The binder covers a stretch of its target made up of an exposed β-strand edge, a neighbouring helical face, and loops carrying nonpolar side chains and arginines. The target is an acyl-CoA thioesterase from Neomegalonema, possibly a single domain of it, and the binder is a 79-residue minibinder. All structures and binding outcomes here are computed, not measured.

Target sequence: MAYETKRRLAFGDADPSGAAYFPSYLHLLVGVVEEFFAELGWPWADLERDHGLILPTARIEVHFLRPGFPRDALTFRLKAAKVGANFLELRHEVRRGEDLLWAAEQTLVPASIETRRGAAWPEGLRLALERAQEA

Starting binder: SMTIVIENEFTEDFDISEVPITVTDGDKIYEASATVVFDWEGKKKSKKVRYKFDDGKTLEAIISYDDYGEVLVDVYLYN

Backbone model:
């Protein structure tokens, strides 16, 4: 089952053409992904504080299909497409009603602040991610 | 429609990484690469790099850091 949340595009999300653009969607996406982790019981602040982990994006592929404009009410959908021991593949869709505006494929990898290297998910988080994938 | 692909080529120590950037706009493909230095101490400032192509397009990449020190790469393609 996909995680779903809503946002409204702000006036400041538009570029000079008046349409929302890549950095605005990326900024909103970061918040949506953090909310997903918080919903699992693993907010990013706790990952940093208690486990010394941050979540770099190893890859993102973004498809811009239709423009979004200020005041558009957007539905963000996120699902865990693949869960590995040391990576997570997410798929994102952003819709205005039935119109798909934006889609992305994103790979997150946990990295240790202490070692400055890639790390495995804490076991509890890996299990939570796998349960979210199956739902 | 437009597709943007950003890939971080991880090193074992996450200190310096090459980040290939590919923008597909219709049948045109624009390729660039940015060098990213990870901000483990929360002290790095954003930077901007530009690539100009033969058709007059410019690809601009802005590398910044969020409150958690995570690297963000923003990409623009314009005339």
């Amino acid at each position: 089952m996909a995680y779903e949340t809503k946002r409204r595009l702000a006036f400041g999300d538009a570029d000079p053409s008046g349409a929302a653009y890549f950095p605005s969607y990326l900024h909103l996406l970061v918040g949506v992904v953090e909310e997903f982790f918080a919903e699992l019981g693993w907010p990013w602040a706790d990952l940093e504080r208690d486990h010394g982990l941050i979540l770099p994006t190893a890859r993102i592929e973004v498809h811009f299909l239709r423009p979004g404009f200020p005041r558009d009410a957007l539905t963000f959908r996120l699902k865990a497409a693949k869960v590995g021991a040391n990576f997570l593949e997410l798929r994102h869709e952003v819709r205005r009603g039935e119109d798909l505006l934006w889609a992305a494929e994103q790979t997150l990898v946990p990295a240790s602040i202490e070692t400055r290297r890639g790390a495995a998910w804490p076991e509890g988080l890996r299990l939570a991610l796998e349960r979210a994938q199956e739902a | 429609s437009m597709t943007i692909v950003i890939e971080n080529e991880f090193t074992e120590d996450f200190d310096i990484s090459e980040v290939p950037i590919t923008v597909t706009d219709g049948d045109k493909i624009y390729e660039a690469s940015a060098t990213v230095v990870f901000d483990w101490e929360g002290k790095k400032k954003s930077k901007k790099v530009r690539y100009k192509f033969d058709d007059g397009k410019t690809l601009e990449a802005i590398i910044s850091y969020d409150d958690y020190g995570e690297v963000l790469v923003d990409v623009y393609l314009y005339n």

Each design is made from the incumbent, the best binder so far, and compared with it. Substitutions are always in the binder.

Binder D67 sits in a loop and has no steady contact with the target. Does D67K strengthen or weaken the complex? It is predicted to do neither, and the starting binder remains the incumbent. The lysine finds no partner either, which probably explains why the charge reversal is tolerated. Elsewhere, binder M2 and Y68 stop packing against target F64 and A45, respectively, at no evident cost.

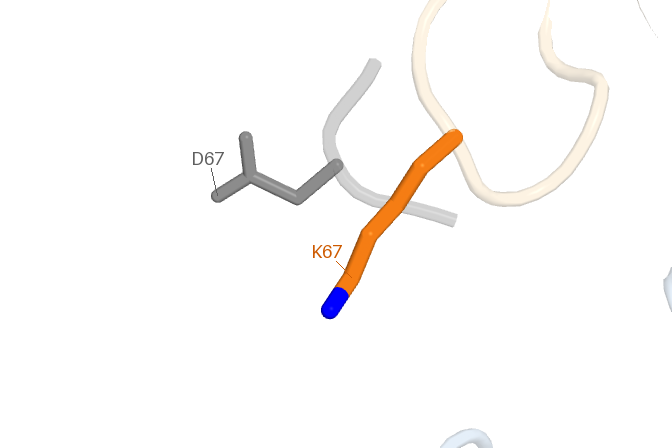
D67K, with the old side chain gray and the new one orange; target residues, otherwise blue, are too distant to be drawn. Throughout, dashed lines are the polar contacts of just the one model drawn; the text counts only contacts that most of the models share.

Binder V5, in strand 1, rests against target E61. Is there any binding benefit from V5G? None: it is a large predicted liability and is dropped. The binder can no longer be placed on the target with confidence. Valine favors β-structure while glycine is very flexible, so the substitution may loosen the strand that pairs with the target's edge.

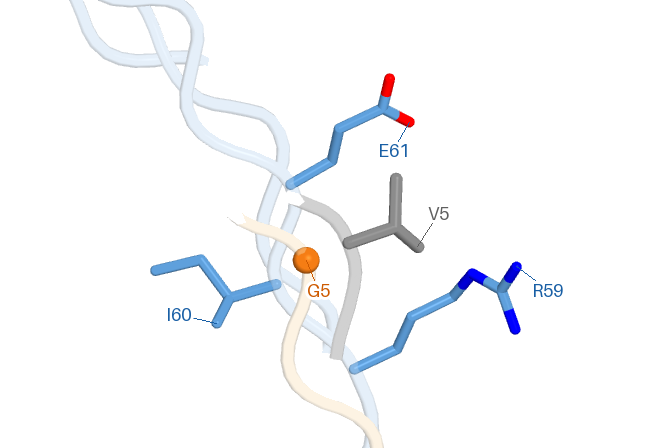
V5G beside target R59, I60 and E61.

Binder F38 reaches from a loop to target P56. What is the binding outcome of F38L? No meaningful shift is predicted, so the phenylalanine stays. The smaller leucine makes no lasting contact with the target, which suggests that the ring's contact with the proline contributes little.

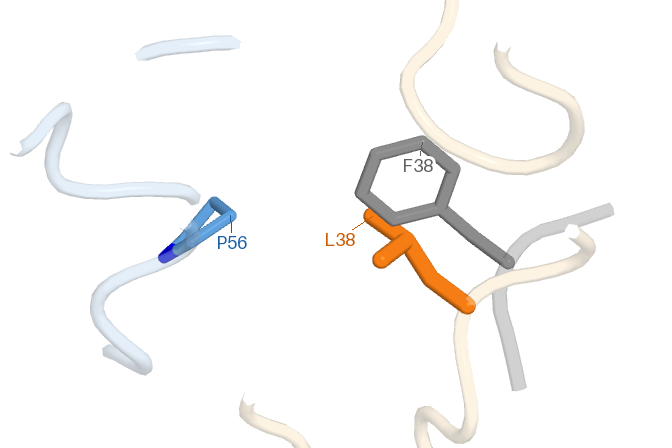
F38L near target P56.

Binder N8, in a loop, lies against target A58 and shares a backbone hydrogen bond with it, while binder E70, in strand 6, touches target P56. Do N8P and E70N together strengthen or weaken the complex? They strengthen the modelled complex, and this design becomes the incumbent. P8 still touches target A58 but loses the hydrogen bond, and N70 lies against target W44. Among other shifts, binder F14 takes over from F38 at target P56. Proline may stiffen the loop, and a neutral amide may suit these nonpolar surroundings better than a carboxylate, but neither substitution can be credited alone.

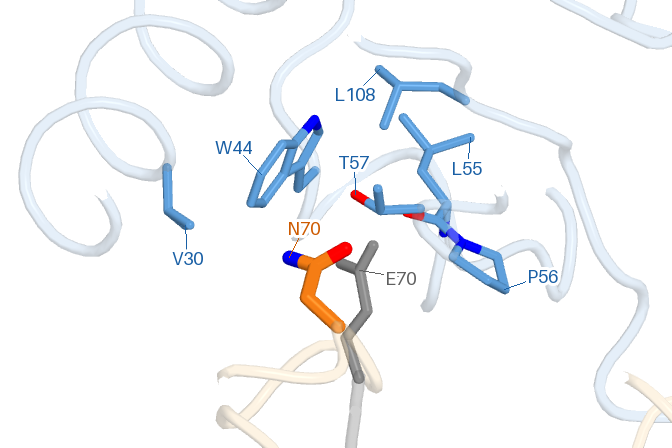
E70N among target V30, W44, L55, P56, T57 and L108.

Binder E7, just past strand 1, lies along target R59 and forms a salt bridge with it. Does E7V bring any binding benefit? None. It is a predicted liability, and the glutamate is kept. Valine still touches the arginine but cannot pair with its charge, so the missing salt bridge is the likely cost.

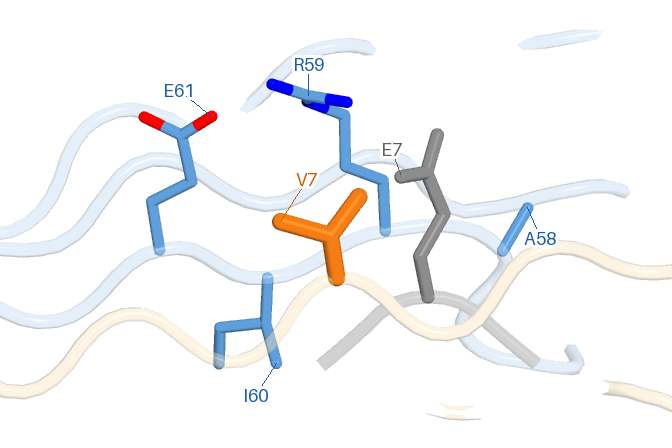
E7V with target A58, R59, I60 and E61.

In the incumbent, binder loop residue D13 forms a salt bridge with target R117. What does D13V do to binding? It brings a large predicted reduction and is discarded. The valine only grazes target R116 and R117, and a new contact between binder E12 and target R117 does not compensate. This pair of arginines appears to favor an acidic neighbour over a nonpolar one.

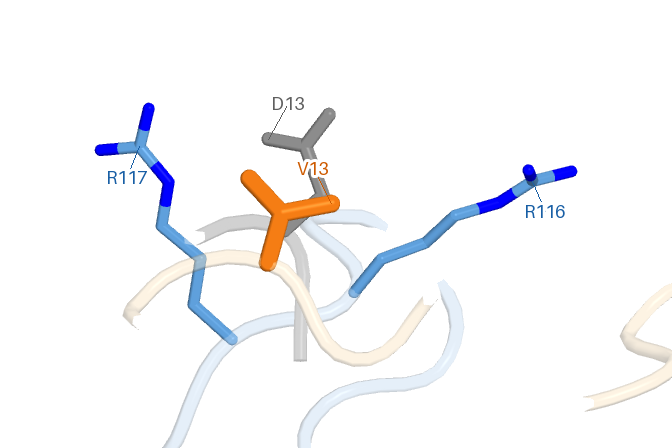
D13V next to target R116 and R117.

Binder E7, the salt-bridge partner of target R59, can also be given the opposite charge. Does E7K strengthen or weaken the complex? It is predicted to weaken it greatly, so the incumbent stands. Lysine keeps the side-chain contact but sets one positive charge beside another. Repulsion on top of the lost salt bridge would explain why it fares worse than valine.

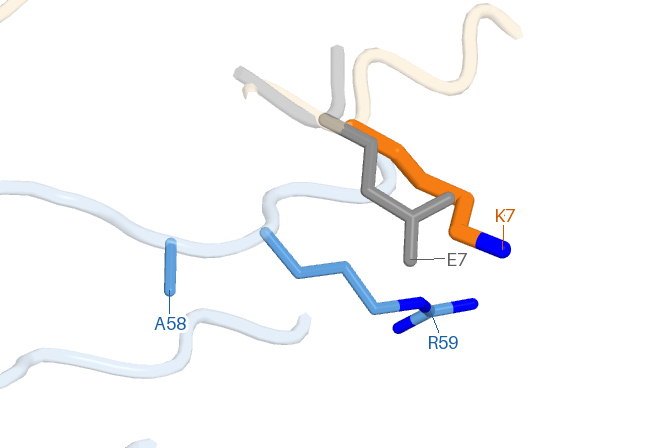
E7K with target A58 and R59.

Binder F38 now rests on target I54. Is anything gained from F38Y? No benefit and no harm are predicted, and the substitution is left behind. The tyrosine has no steady hold on the target. Since leucine and tyrosine both give up contact without penalty, this loop position seems peripheral to binding.

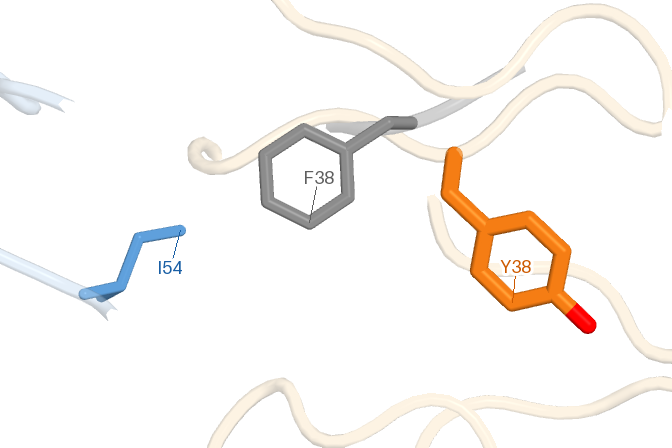
F38Y near target I54.

Binder V73, in strand 6, only brushes target L26. What is the binding outcome of V73A? A predicted improvement, which makes this design the incumbent. The alanine itself just skims target F22 and L26, but binder G69 gains a backbone hydrogen bond with target T57. Binder E12 also meets target R117, while binder D74 loses a hydrogen bond to target H27. The smaller side chain may let strand 6 settle into a better position.

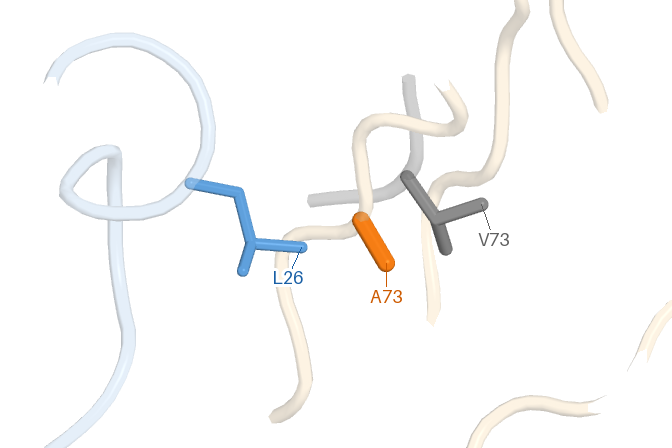
V73A beside target L26.

Binder G69, also in strand 6, now pairs its backbone with that of target T57. Does G69E strengthen or weaken the complex? It weakens the computed complex, and the glycine stays. The glutamate leans on target I54, and the bond to target T57 disappears. So do the backbone bond from binder Y68 to target L55 and the salt bridge from binder D15 to target R116. There is probably too little room for this side chain where the two backbones meet.

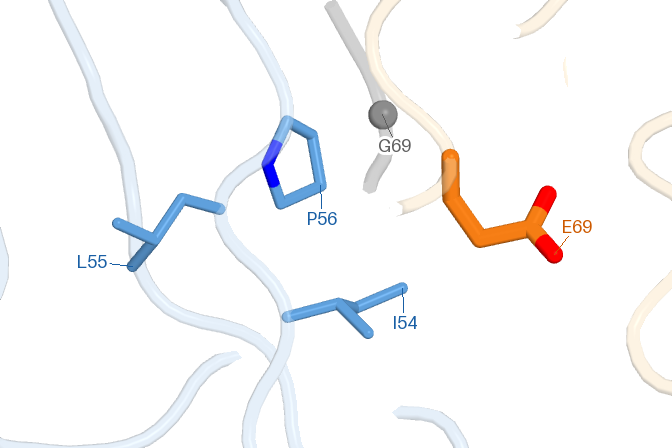
G69E with target I54, L55 and P56.

Further along strand 6, binder V75 sits against target F22. Is there any binding benefit from V75S? None: the predicted penalty is large, and the valine is retained. No reliable bound arrangement emerges, so there are no new contacts to interpret. A small polar serine plausibly gives up both nonpolar packing against the ring and valine's support for the strand.

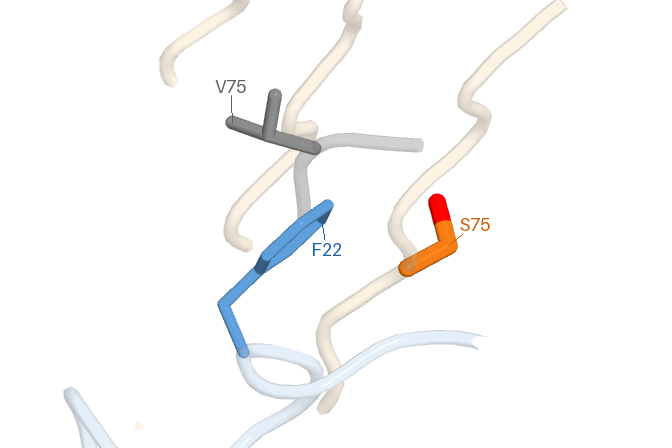
V75S laid onto the incumbent's pose, with target F22.

Binder I6, in strand 1, shares a backbone hydrogen bond with target I60, and binder V75 touches target F22. What comes of combining I6W with V75L? A large reduction in predicted binding, so neither is kept. The binder's position on the target becomes uncertain. Both new side chains are bulkier and lack β-branching, so they may crowd the interface or unsettle their strands, but their separate effects are unknown.

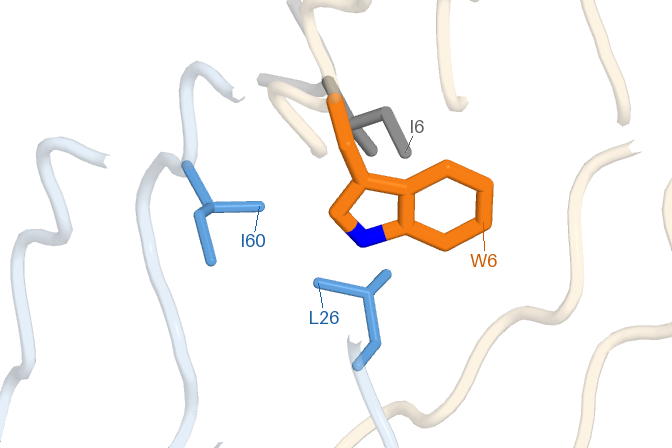
I6W near target L26 and I60.

Binder Y65, in strand 5, has no consistent contact with the target. Does Y65F strengthen or weaken the complex? It is predicted to strengthen it and is carried forward. The phenylalanine lightly touches target T57, binder P8 packs against target A58, and binder Y68 gains a hydrogen bond to target E48. Removing the hydroxyl may help nearby residues fit, though so faint a direct contact does not explain the gain.

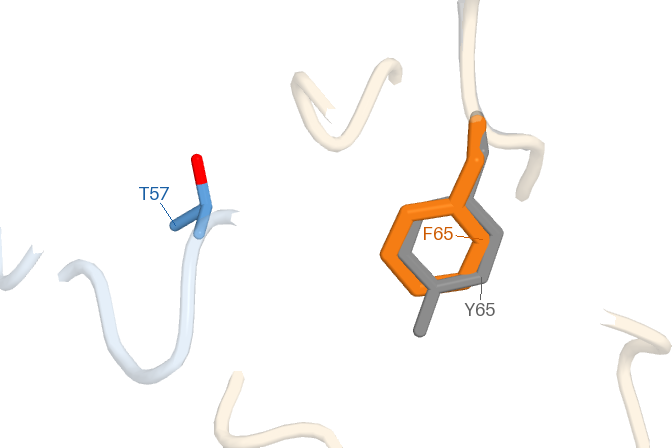
Y65F beside target T57.

Binder loop residue Y68 lies against target W44 and E48, hydrogen-bonds to that glutamate, and pairs its backbone with target L55. Does Y68K offer any binding benefit? Neither benefit nor harm is predicted, so the tyrosine remains. Lysine preserves the backbone bond and the contact with target W44, and forms a salt bridge with target E48. Its hydrocarbon stem and charged tip apparently stand in for the ring and hydroxyl.

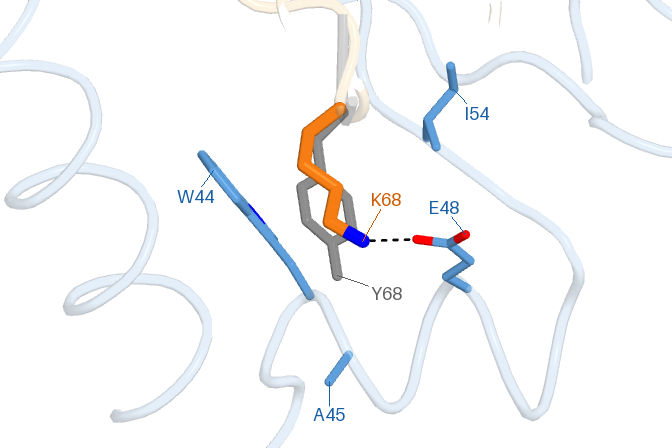
Y68K among target W44, A45, E48 and I54.

Binder S46 lies in a loop with no regular partner on the target. What is the binding outcome of S46E? No meaningful shift in the prediction, and the incumbent is unchanged. The glutamate does not engage the target either, so its charge presumably has little to act on.

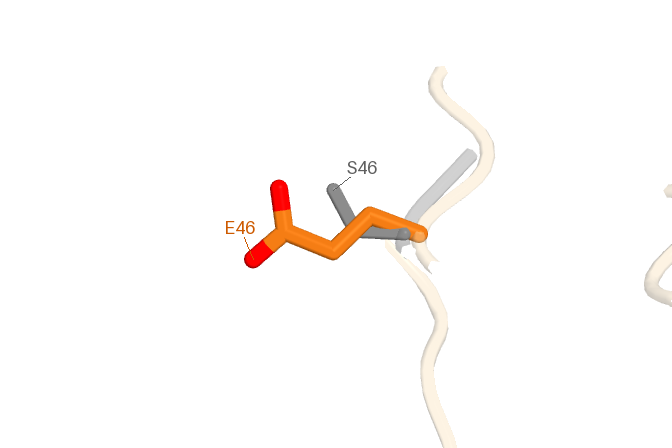
S46E, with no target residue near enough to be drawn.

Binder F10 extends from a loop onto target P56, T57 and A58. Does F10W strengthen or weaken the complex? It strengthens the predicted complex and joins the incumbent. Tryptophan keeps the packing against target P56 and donates a hydrogen bond to the backbone of target T57. The backbone of binder V71 also gains a hydrogen bond to that threonine, while binder P8 and A73 lose contact with target A58 and F22, respectively. The likely advantage is that the indole offers both an aromatic face and an NH group, which phenylalanine lacks.

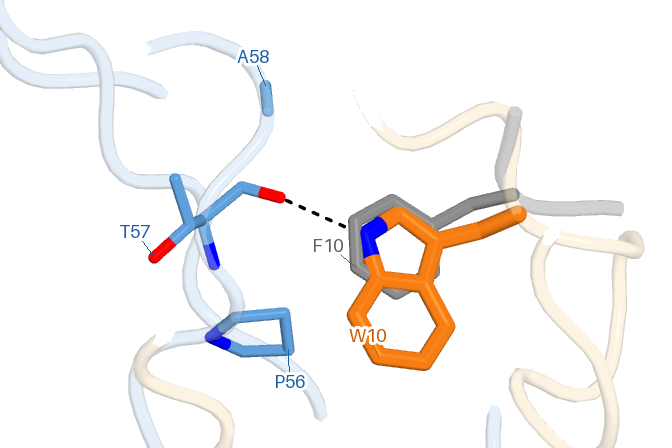
F10W with target P56, T57 and A58.

That design is the best overall. It carries N8P, F10W, Y65F, E70N and V73A, its interface is modelled with confidence, and it is predicted to bind far better than the starting binder.

Final binder: SMTIVIEPEWTEDFDISEVPITVTDGDKIYEASATVVFDWEGKKKSKKVRYKFDDGKTLEAIISFDDYGNVLADVYLYN

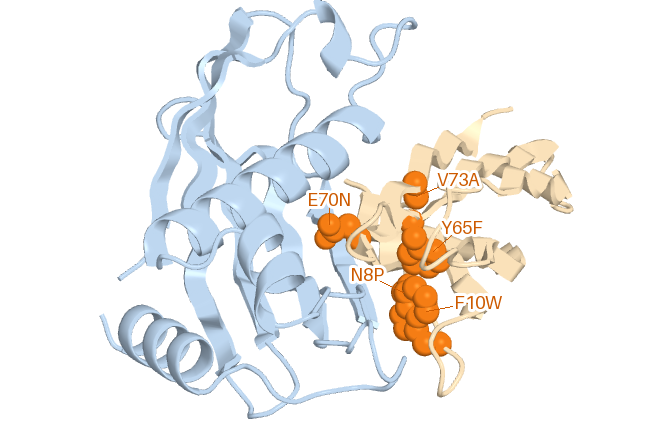
The whole final complex, with the target pale blue, the binder pale orange, and side chains that differ from the start as orange spheres.

Against this target, the predictions favor a binder that pairs with exposed backbone in two places. Binder M2, I4 and I6 bond to target F64, V62 and I60, while binder Y68 and G69 bond to target L55 and T57. The binder's strands fare best with valine at positions 5 and 75, glycine at 69 and a small alanine at 73. Phenylalanine is preferred to tyrosine at 65, and proline at 8 with asparagine at 70 is favored as a pair.

Among the binder's side-chain contacts, position 10 does best with an aromatic ring that covers target P56 and also donates a hydrogen bond. Position 68 accepts tyrosine or lysine, either of which spans target W44 and E48. Binder F14 and W40 cover the patches around target V109 and I54, though neither is varied here. Acidic side chains suit the target's arginines: binder E7 pairs with target R59, binder D15 and E41 with target R116, and binder E12 with target R117, which binder D13 engages in an earlier incumbent.

The predictions argue against removing the acid at binder position 7 or 13, and strongly against reversing the charge at 7. They also disfavor glycine at 5, serine at 75, glutamate at 69, and enlarging 6 and 75 together. The substitutions at 38, 46 and 67 matter little, so the features to protect are close backbone pairing, aromatic cover near target P56, and negative charge opposite the arginines.